Side-chain replacements in a minibinder against a sorghum helical protein

The starting design is a 78-residue minibinder that lays its second and third helices against the target, a bifunctional inhibitor/plant lipid transfer protein/seed storage helical domain-containing protein from Sorghum bicolor. Every structure and binding effect described here is computed, with nothing measured.

Target sequence: MFMMQHVWGEEDCYQEKNLVLLKCRKTLIVGKPYVGPSISCIHAVGHSRMNCVCEKLTVGEQDEISARKLVRLARECHNPVSGGIKCGTFTVPHMMSTARAHP

Starting binder: SSSREREELKERLRERVEKFERNLNKLKDEETREEVRDDIAFVKRVLRNGDTTSPEFLELLISAAQDEYAENFGFPLE

Predicted complex (target, then binder):
């Protein structure tokens, strides 16, 4: 545990982000209704540090990829972005998971 | 009952994945066939993880498998 506090691969989530945006494009695309994720999309999200992916989302990527949909997708894949994190320009709310979260 | 629901959903998912796997050779595009094979492998790993998977996640995978099958063959899994 202590090694993870002292040595980080924070910069390394670019590969995770790129894979998520690639595999999940249909789900995340701006201007269309939200559609459920493909198996490969679910797999990519499950293996990614989604707080980091959100924090690395660029302005350019947000022209095509909805940050709101990315947060919803992460929740649905059971790998949610933490409340209070900025996902691009969208700040993740705290409220829904605590109200429905079973102890 | 959550444990029983989980086992029933795992059985449904397994059946759909096995049907998809049996029909892989009907996909003519090699790149598509490799993608589907990788997706099937991932789902099989989820199924092997025992009781670590929620019913909601299993339902998501069942829906995703059904959609992927329909996209590739033009009709839903039975």
């Amino acid at each position: 545990m202590f090694m993870m506090q002292h040595v980080w691969g924070e910069e390394d989530c670019y590969q995770e982000k790129n894979l998520v945006l690639l595999k999940c494009r249909k789900t995340l695309i701006v201007g269309k209704p939200y559609v459920g994720p493909s198996i490969s999309c679910i797999h990519a999200v499950g293996h990614s540090r989604m707080n980091c992916v959100c924090e690395k989302l660029t302005v350019g990527e947000q022209d095509e990829i909805s940050a709101r949909k990315l947060v919803r997708l992460a929740r649905e894949c059971h790998n949610p972005v933490s409340g209070g994190i900025k996902c691009g320009t969208f700040t993740v709310p705290h409220m829904m998971s605590t109200a429905r979260a079973h102890p | 009952s959550s444990s029983r629901e989980r086992e029933e959903l795992k059985e449904r998912l397994r059946e759909r994945v096995e049907k998809f796997e049996r029909n892989l050779n009907k996909l003519k595009d090699e790149e598509t066939r490799e993608e589907v094979r990788d997706d099937i492998a991932f789902v099989k790993r989820v199924l092997r993880n025992g009781d670590t998977t929620s019913p909601e996640f299993l339902e998501l995978l069942i829906s995703a498998a059904q959609d992927e099958y329909a996209e590739n063959f033009g009709f839903p899994l039975e």

From binder helix 2, D39 rests on target I39 and S40, V43 on I39, and F42 on H43, which also forms a hydrogen bond with binder R45. From helix 3, F57, L60, L61 and A64 together cover target P37, S38, I39, I42, C77 and H78. Binder E35 and E71 form salt bridges with target K23 and K26, respectively. All replacements are in the binder, and each variant is compared with the reference, meaning the best design so far.

1. Modeling suggests that with D39I, F42L and E56S the binder loses much of its affinity. No reliable bound arrangement emerges, so there are no new contacts to inspect. In the reference, D39 lies on target I39 and S40, F42 lies on H43, and E56 grazes H78. Losing a polar group beside the serine or a ring against the histidine could each be costly.

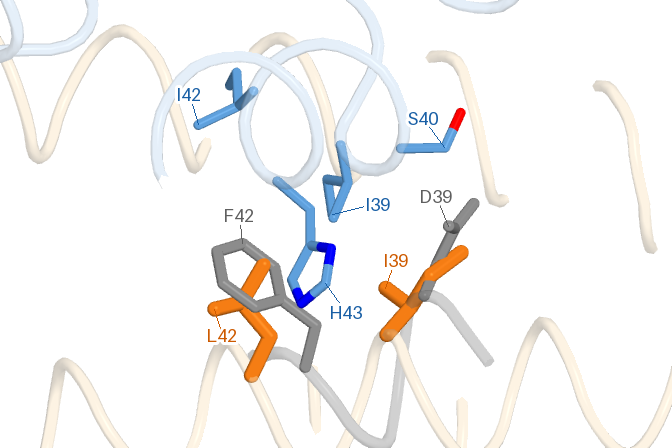
Binder F42L and D39I near target I39, S40 and H43, with old side chains gray, new ones orange and target residues blue. The close-ups each come from a single predicted structure, whose polar contacts are dashed; the description keeps to bonds found in a majority of the models.

2. As far as predicted binding goes, E56D with L60N is strongly detrimental, leaving no dependable complex. Position 56 keeps its charge and was only brushing target H78, so I suspect L60N more. The leucine covers target P37, I42 and C77, a nonpolar patch where an amide would find few partners.

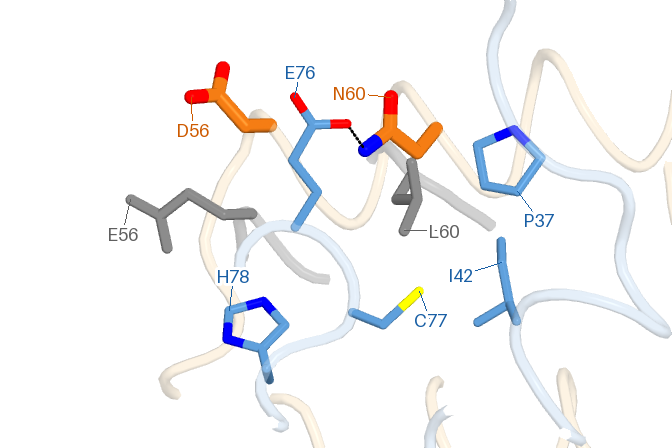
Binder L60N and E56D beside target P37, I42, C77 and H78.

3. E35F and A64D likely make this a far looser binder, and the model cannot place it with confidence. Phenylalanine cannot continue the salt bridge to target K23. Aspartate brings a charge to where a methyl group sat against target S38 and I39, probably with poor access to water. Either could account for the loss.

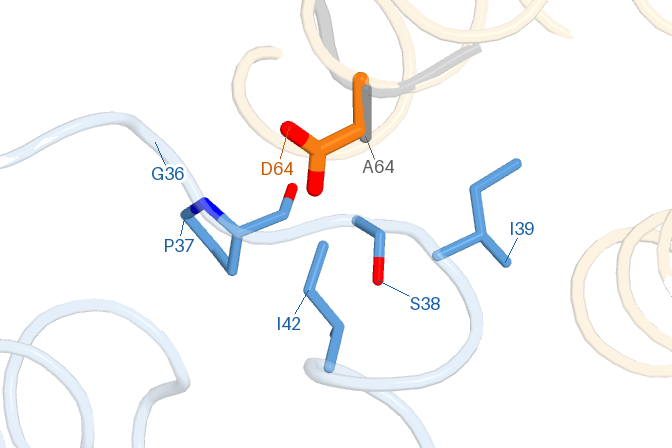
Binder A64D, overlaid on the reference pose, with target P37, S38 and I39.

4. Provided K26R and F42Y are present, the binder's hold is predicted to tighten. Binder position 26, in helix 1, makes no lasting target contact as lysine or arginine. Y42 keeps the ring against target H43 and here also reaches I39. That broader contact is a plausible cause, though the two replacements are not separated. Both carry forward into the new reference.

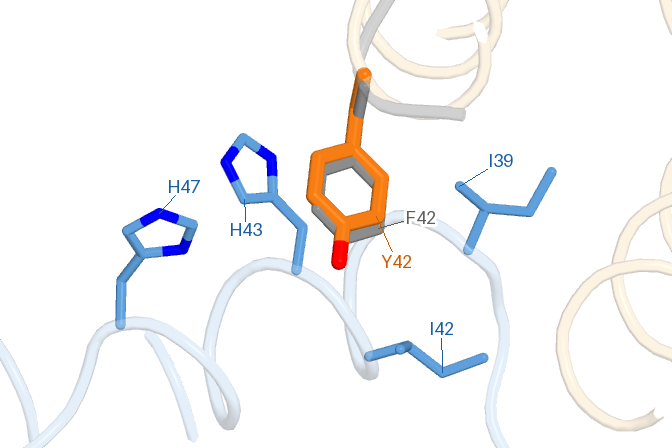
Binder F42Y alongside target I39, H43 and H47.

5. On adding E30P, R45S and E56S, the binder gains affinity in the model. S56 hydrogen-bonds to target H78, which the glutamate only skimmed, so a short hydroxyl side chain may fit here better. S45 gives up the arginine's hydrogen bond to target H43, showing that this design can do without it. Position 30 stays clear of the target, though proline often suits the start of a helix. The credit is shared, and all three join the reference. E56S was also in variant 1, which points to its companions as the trouble there.

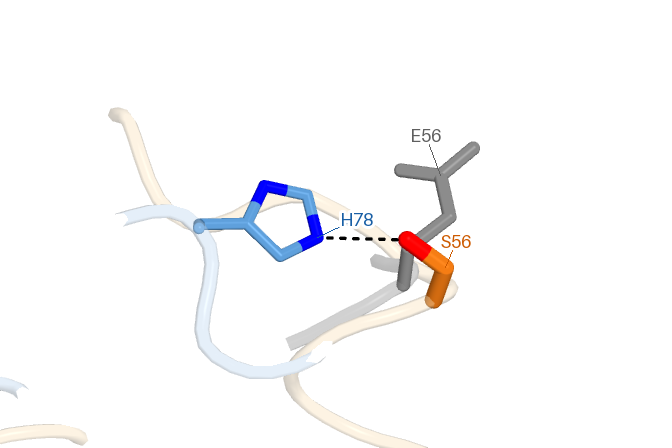
Binder E56S next to target H78.

6. For target binding, D39W, Y42L and V43K together are predicted to be very harmful, and no credible pose remains. These helix 2 positions cover target I39, S40 and H43. Tryptophan may crowd the space D39 occupied, leucine removes the ring on H43, and lysine puts a charge where valine met the nonpolar I39.

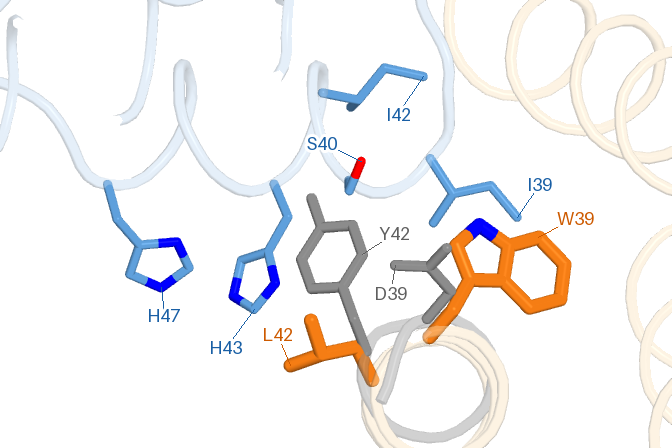
Binder Y42L and D39W, overlaid on the reference pose, with target I39, S40 and H43.

7. D39L, F57P and A65K are expected to make the binder much looser than the reference. The docking becomes uncertain. F57 had spanned target I42, C77 and H78, and proline both removes that ring and may distort helix 3. The variant also loses the D39 carboxylate beside target S40 and puts a long, charged chain where A65 just touched target I39.

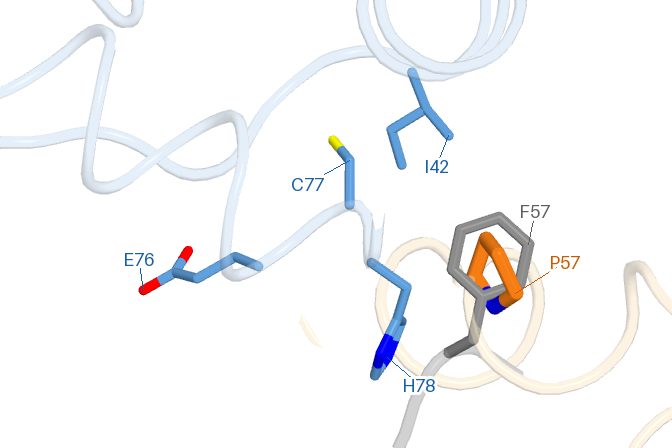
Binder F57P facing target I42, C77 and H78.

8. With D39S, L60E and A65E in place, the modeled hold loosens sharply and no convincing complex forms. Glutamate at 60 would face the nonpolar target P37, I42 and C77, with the acidic E76 nearby, which seems the clearest mismatch. Serine may also cover less of target I39 and S40 than D39 did, and E65 adds a charge near I39.

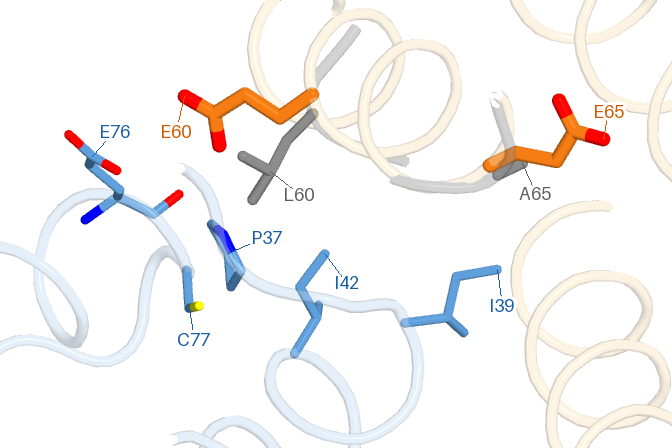
Binder L60E and A65E, overlaid on the reference pose, with target P37, I39, I42, E76 and C77.

9. Modeling indicates that F57L, L61M and A65W cost the binder a great deal of affinity. L57 keeps target C77 and H78 but loses I42. M61 retains I42 and adds I39, W65 presses on I39 where alanine hardly reached, and binder E68 gains a hydrogen bond to the I39 backbone. These additions do not rescue the variant, perhaps because the fit of F57 matters more or because tryptophan shifts the helix.

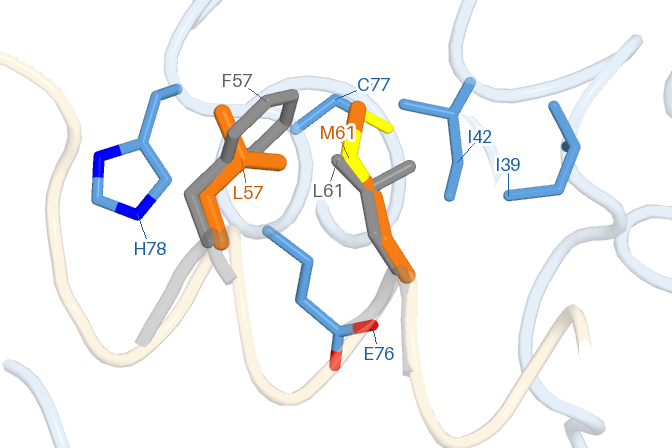
Binder F57L and L61M against target I39, I42, C77 and H78.

10. Where computed binding is concerned, I62A with L77V is about neutral. Neither position, one in helix 3 and one in the terminal loop, contacts the target steadily before or after. Trimming them appears to leave the binding face alone, and the reference is unchanged.

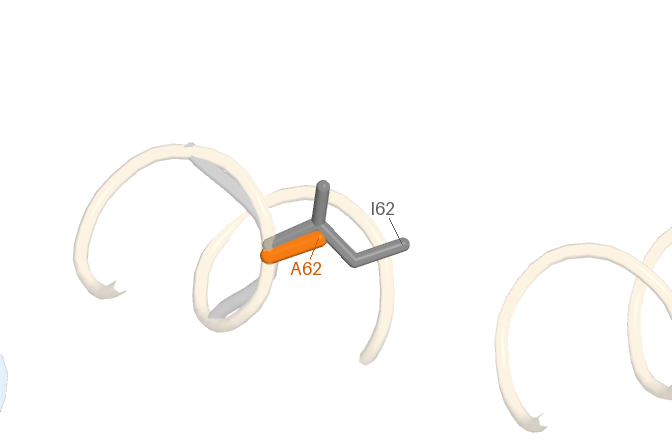
Binder I62A, with no target residue close enough to draw.

11. N25G and A70R likely leave the binder neither tighter nor looser, according to the model. Position 25 in helix 1 and position 70 in helix 3 have no persistent target contact in either form, which may be why added flexibility and charge are tolerated. Neither replacement is kept.

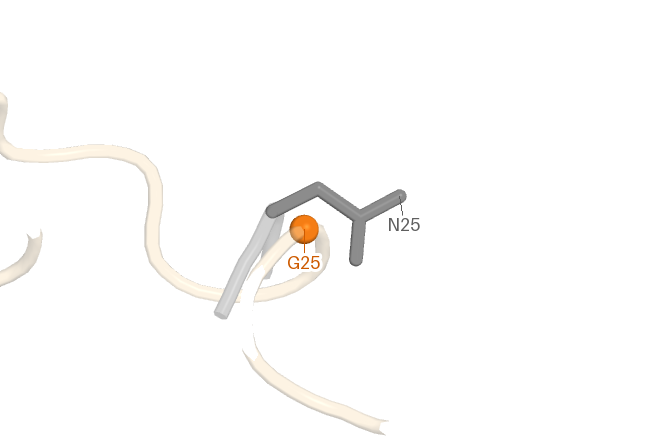
Binder N25G, with no target residue within drawing range.

12. Once F57L, L60K and A64V are present, the predicted hold weakens greatly, with no trustworthy pose. The variant shrinks the side chain spanning target I42, C77 and H78 and puts a charge over P37 and I42. It also brings a branched side chain to the spot against S38 and I39, where there may be room for little more than alanine.

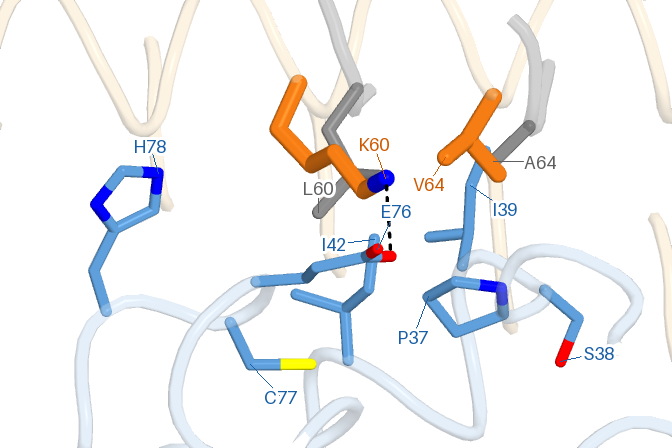
Binder L60K and A64V near target P37, S38, I39, I42 and C77.

13. Calculations suggest that with E35D, D39Q and L60K the binder loses most of its affinity. It finds no well-defined position. D35 keeps the charge but may be too short to reach target K23, while Q39 is longer than the aspartate on target I39 and S40, and uncharged. Lysine again displaces leucine from the nonpolar patch, so the milder-looking replacements cannot be judged separately.

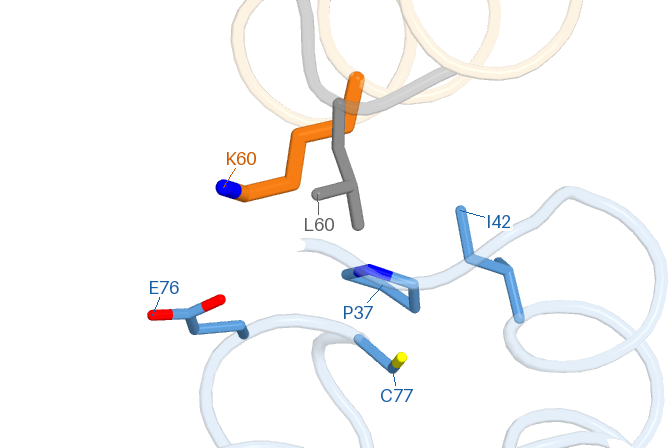
Binder L60K beside target P37, I42, E76 and C77.

14. As for binding, D39Y, F57N and L60V are modeled as highly detrimental, and the pose is unresolved. F57 and L60 both bear on target I42 and C77, and making them smaller together probably leaves that surface poorly covered. Meanwhile, tyrosine needs far more room against target I39 and S40 than aspartate does.

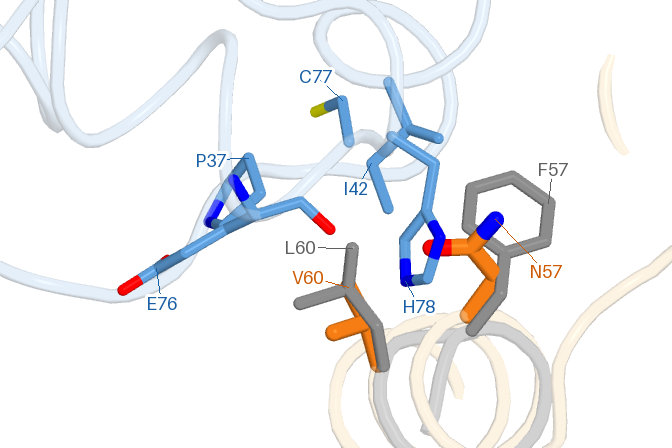
Binder F57N and L60V, overlaid on the reference pose, with target P37, I42, C77 and H78.

15. E35K, F57W and A64L are predicted to give a far looser binder, without a reliable docked structure. K35 would face target K23 with a like charge in place of the salt bridge. Tryptophan over target I42, C77 and H78 and leucine against S38 and I39 stay hydrophobic, but their bulk may hold helix 3 away.

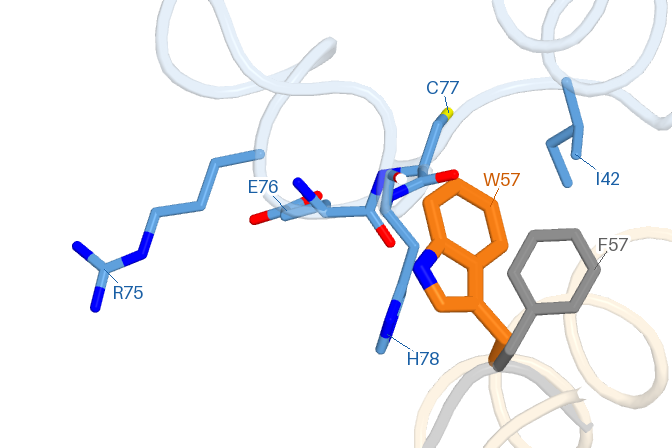
Binder F57W, overlaid on the reference pose, with target I42, E76, C77 and H78.

16. Given F57L and L60R, the binder's hold is expected to loosen, clearly but less than in the other weakened variants. L57 only grazes target I42, E76, C77 and H78. R60 leaves P37, I42 and C77 to lie against target E76 and form a salt bridge with it. That pairing may soften the loss, but it apparently cannot replace the nonpolar packing.

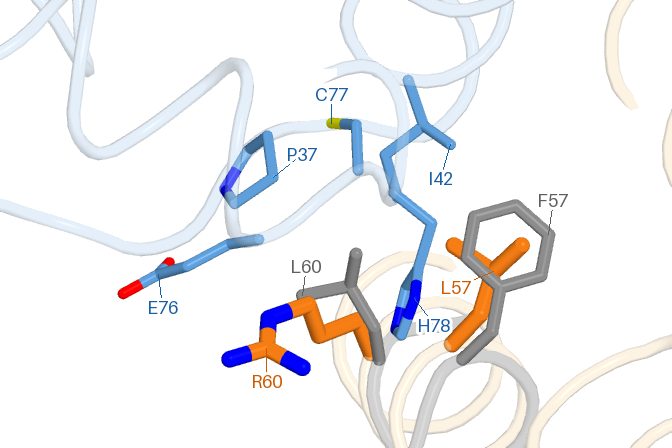
Binder L60R and F57L with target P37, I42, E76, C77 and H78.

17. In the model, S54E and A65Y bring a large loss of affinity. S54, in the loop before helix 3, hydrogen-bonds to target H78, whereas glutamate merely rests against it. Y65 sits more firmly on target I39 than alanine did, and binder E68 now touches I39 and hydrogen-bonds to its backbone. As in variant 9, a large ring at 65 comes with added contacts and a poorer result. The lost serine bond or crowding at 65 could be responsible.

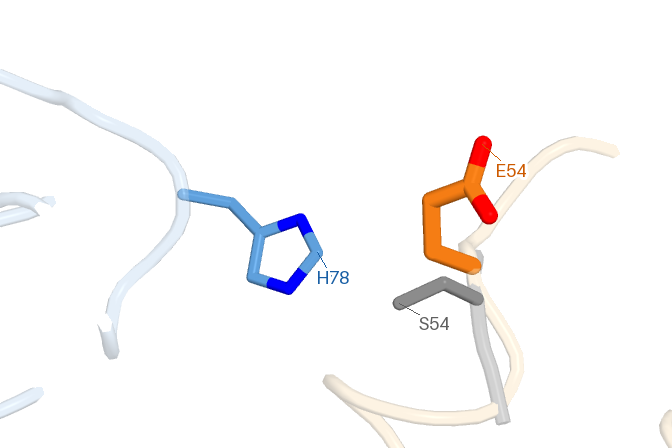
Binder S54E next to target H78.

18. For predicted binding, F57E with A65G is severely detrimental. E57 keeps only target H78 and gives up I42 and C77, nonpolar partners ill suited to a carboxylate. G65 skims target I39 as alanine did, though glycine may weaken the helix. Binder Y42 picks up target H47, evidently without making up the difference.

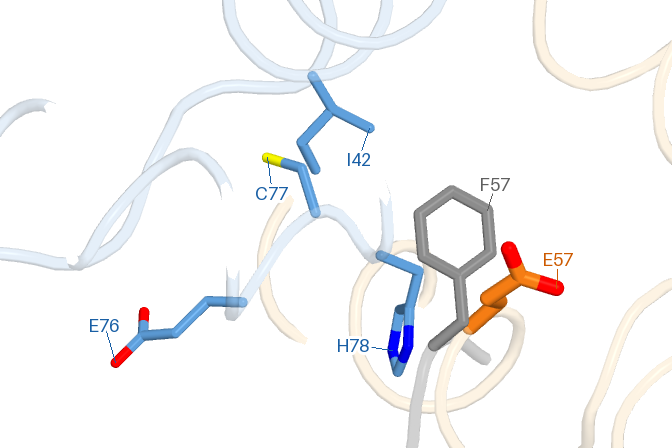
Binder F57E facing target I42, C77 and H78.

The best design overall is variant 5, which carries K26R, E30P, F42Y, R45S and E56S. It is predicted to bind far better than the start, with a confidently modeled interface.

Final binder: SSSREREELKERLRERVEKFERNLNRLKDPETREEVRDDIAYVKSVLRNGDTTSPSFLELLISAAQDEYAENFGFPLE

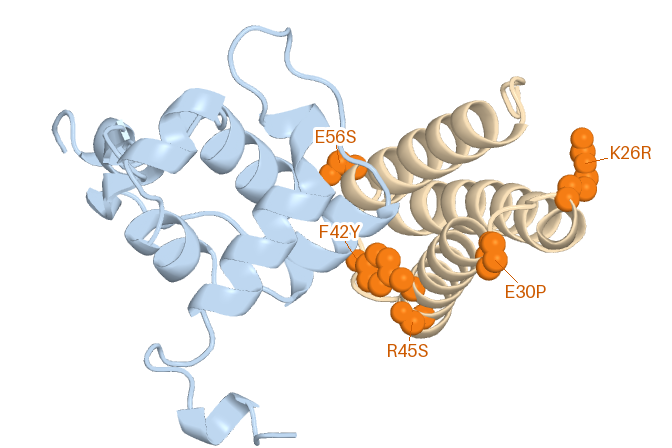
The final complex, with the target pale blue, the binder pale orange and side chains that differ from the start as orange spheres.

So what does this target want? The predictions favor a closely fitted hydrophobic face on helix 3, with binder F57, L60 and L61 covering target P37, I42 and C77, and a small A64 against target S38 and I39. On helix 2 they favor an aromatic ring on target H43, with Y42 in the best design, V43 on target I39, and D39 on target I39 and S40. Around that center, they favor short hydroxyl side chains at binder 54 and 56 to hydrogen-bond with target H78, and glutamates at 35 and 71 to pair with target K23 and K26.

The modeling argues against charged, polar or resized side chains at binder 57 and 60, bulk or charge at 64, and reversing the charge at 35. Every variant that replaces D39 or A65 also fares much worse, so both are best left alone. Since replacements always come in groups, these preferences are inferred from recurring patterns, and extra contacts alone do not guarantee better predicted binding.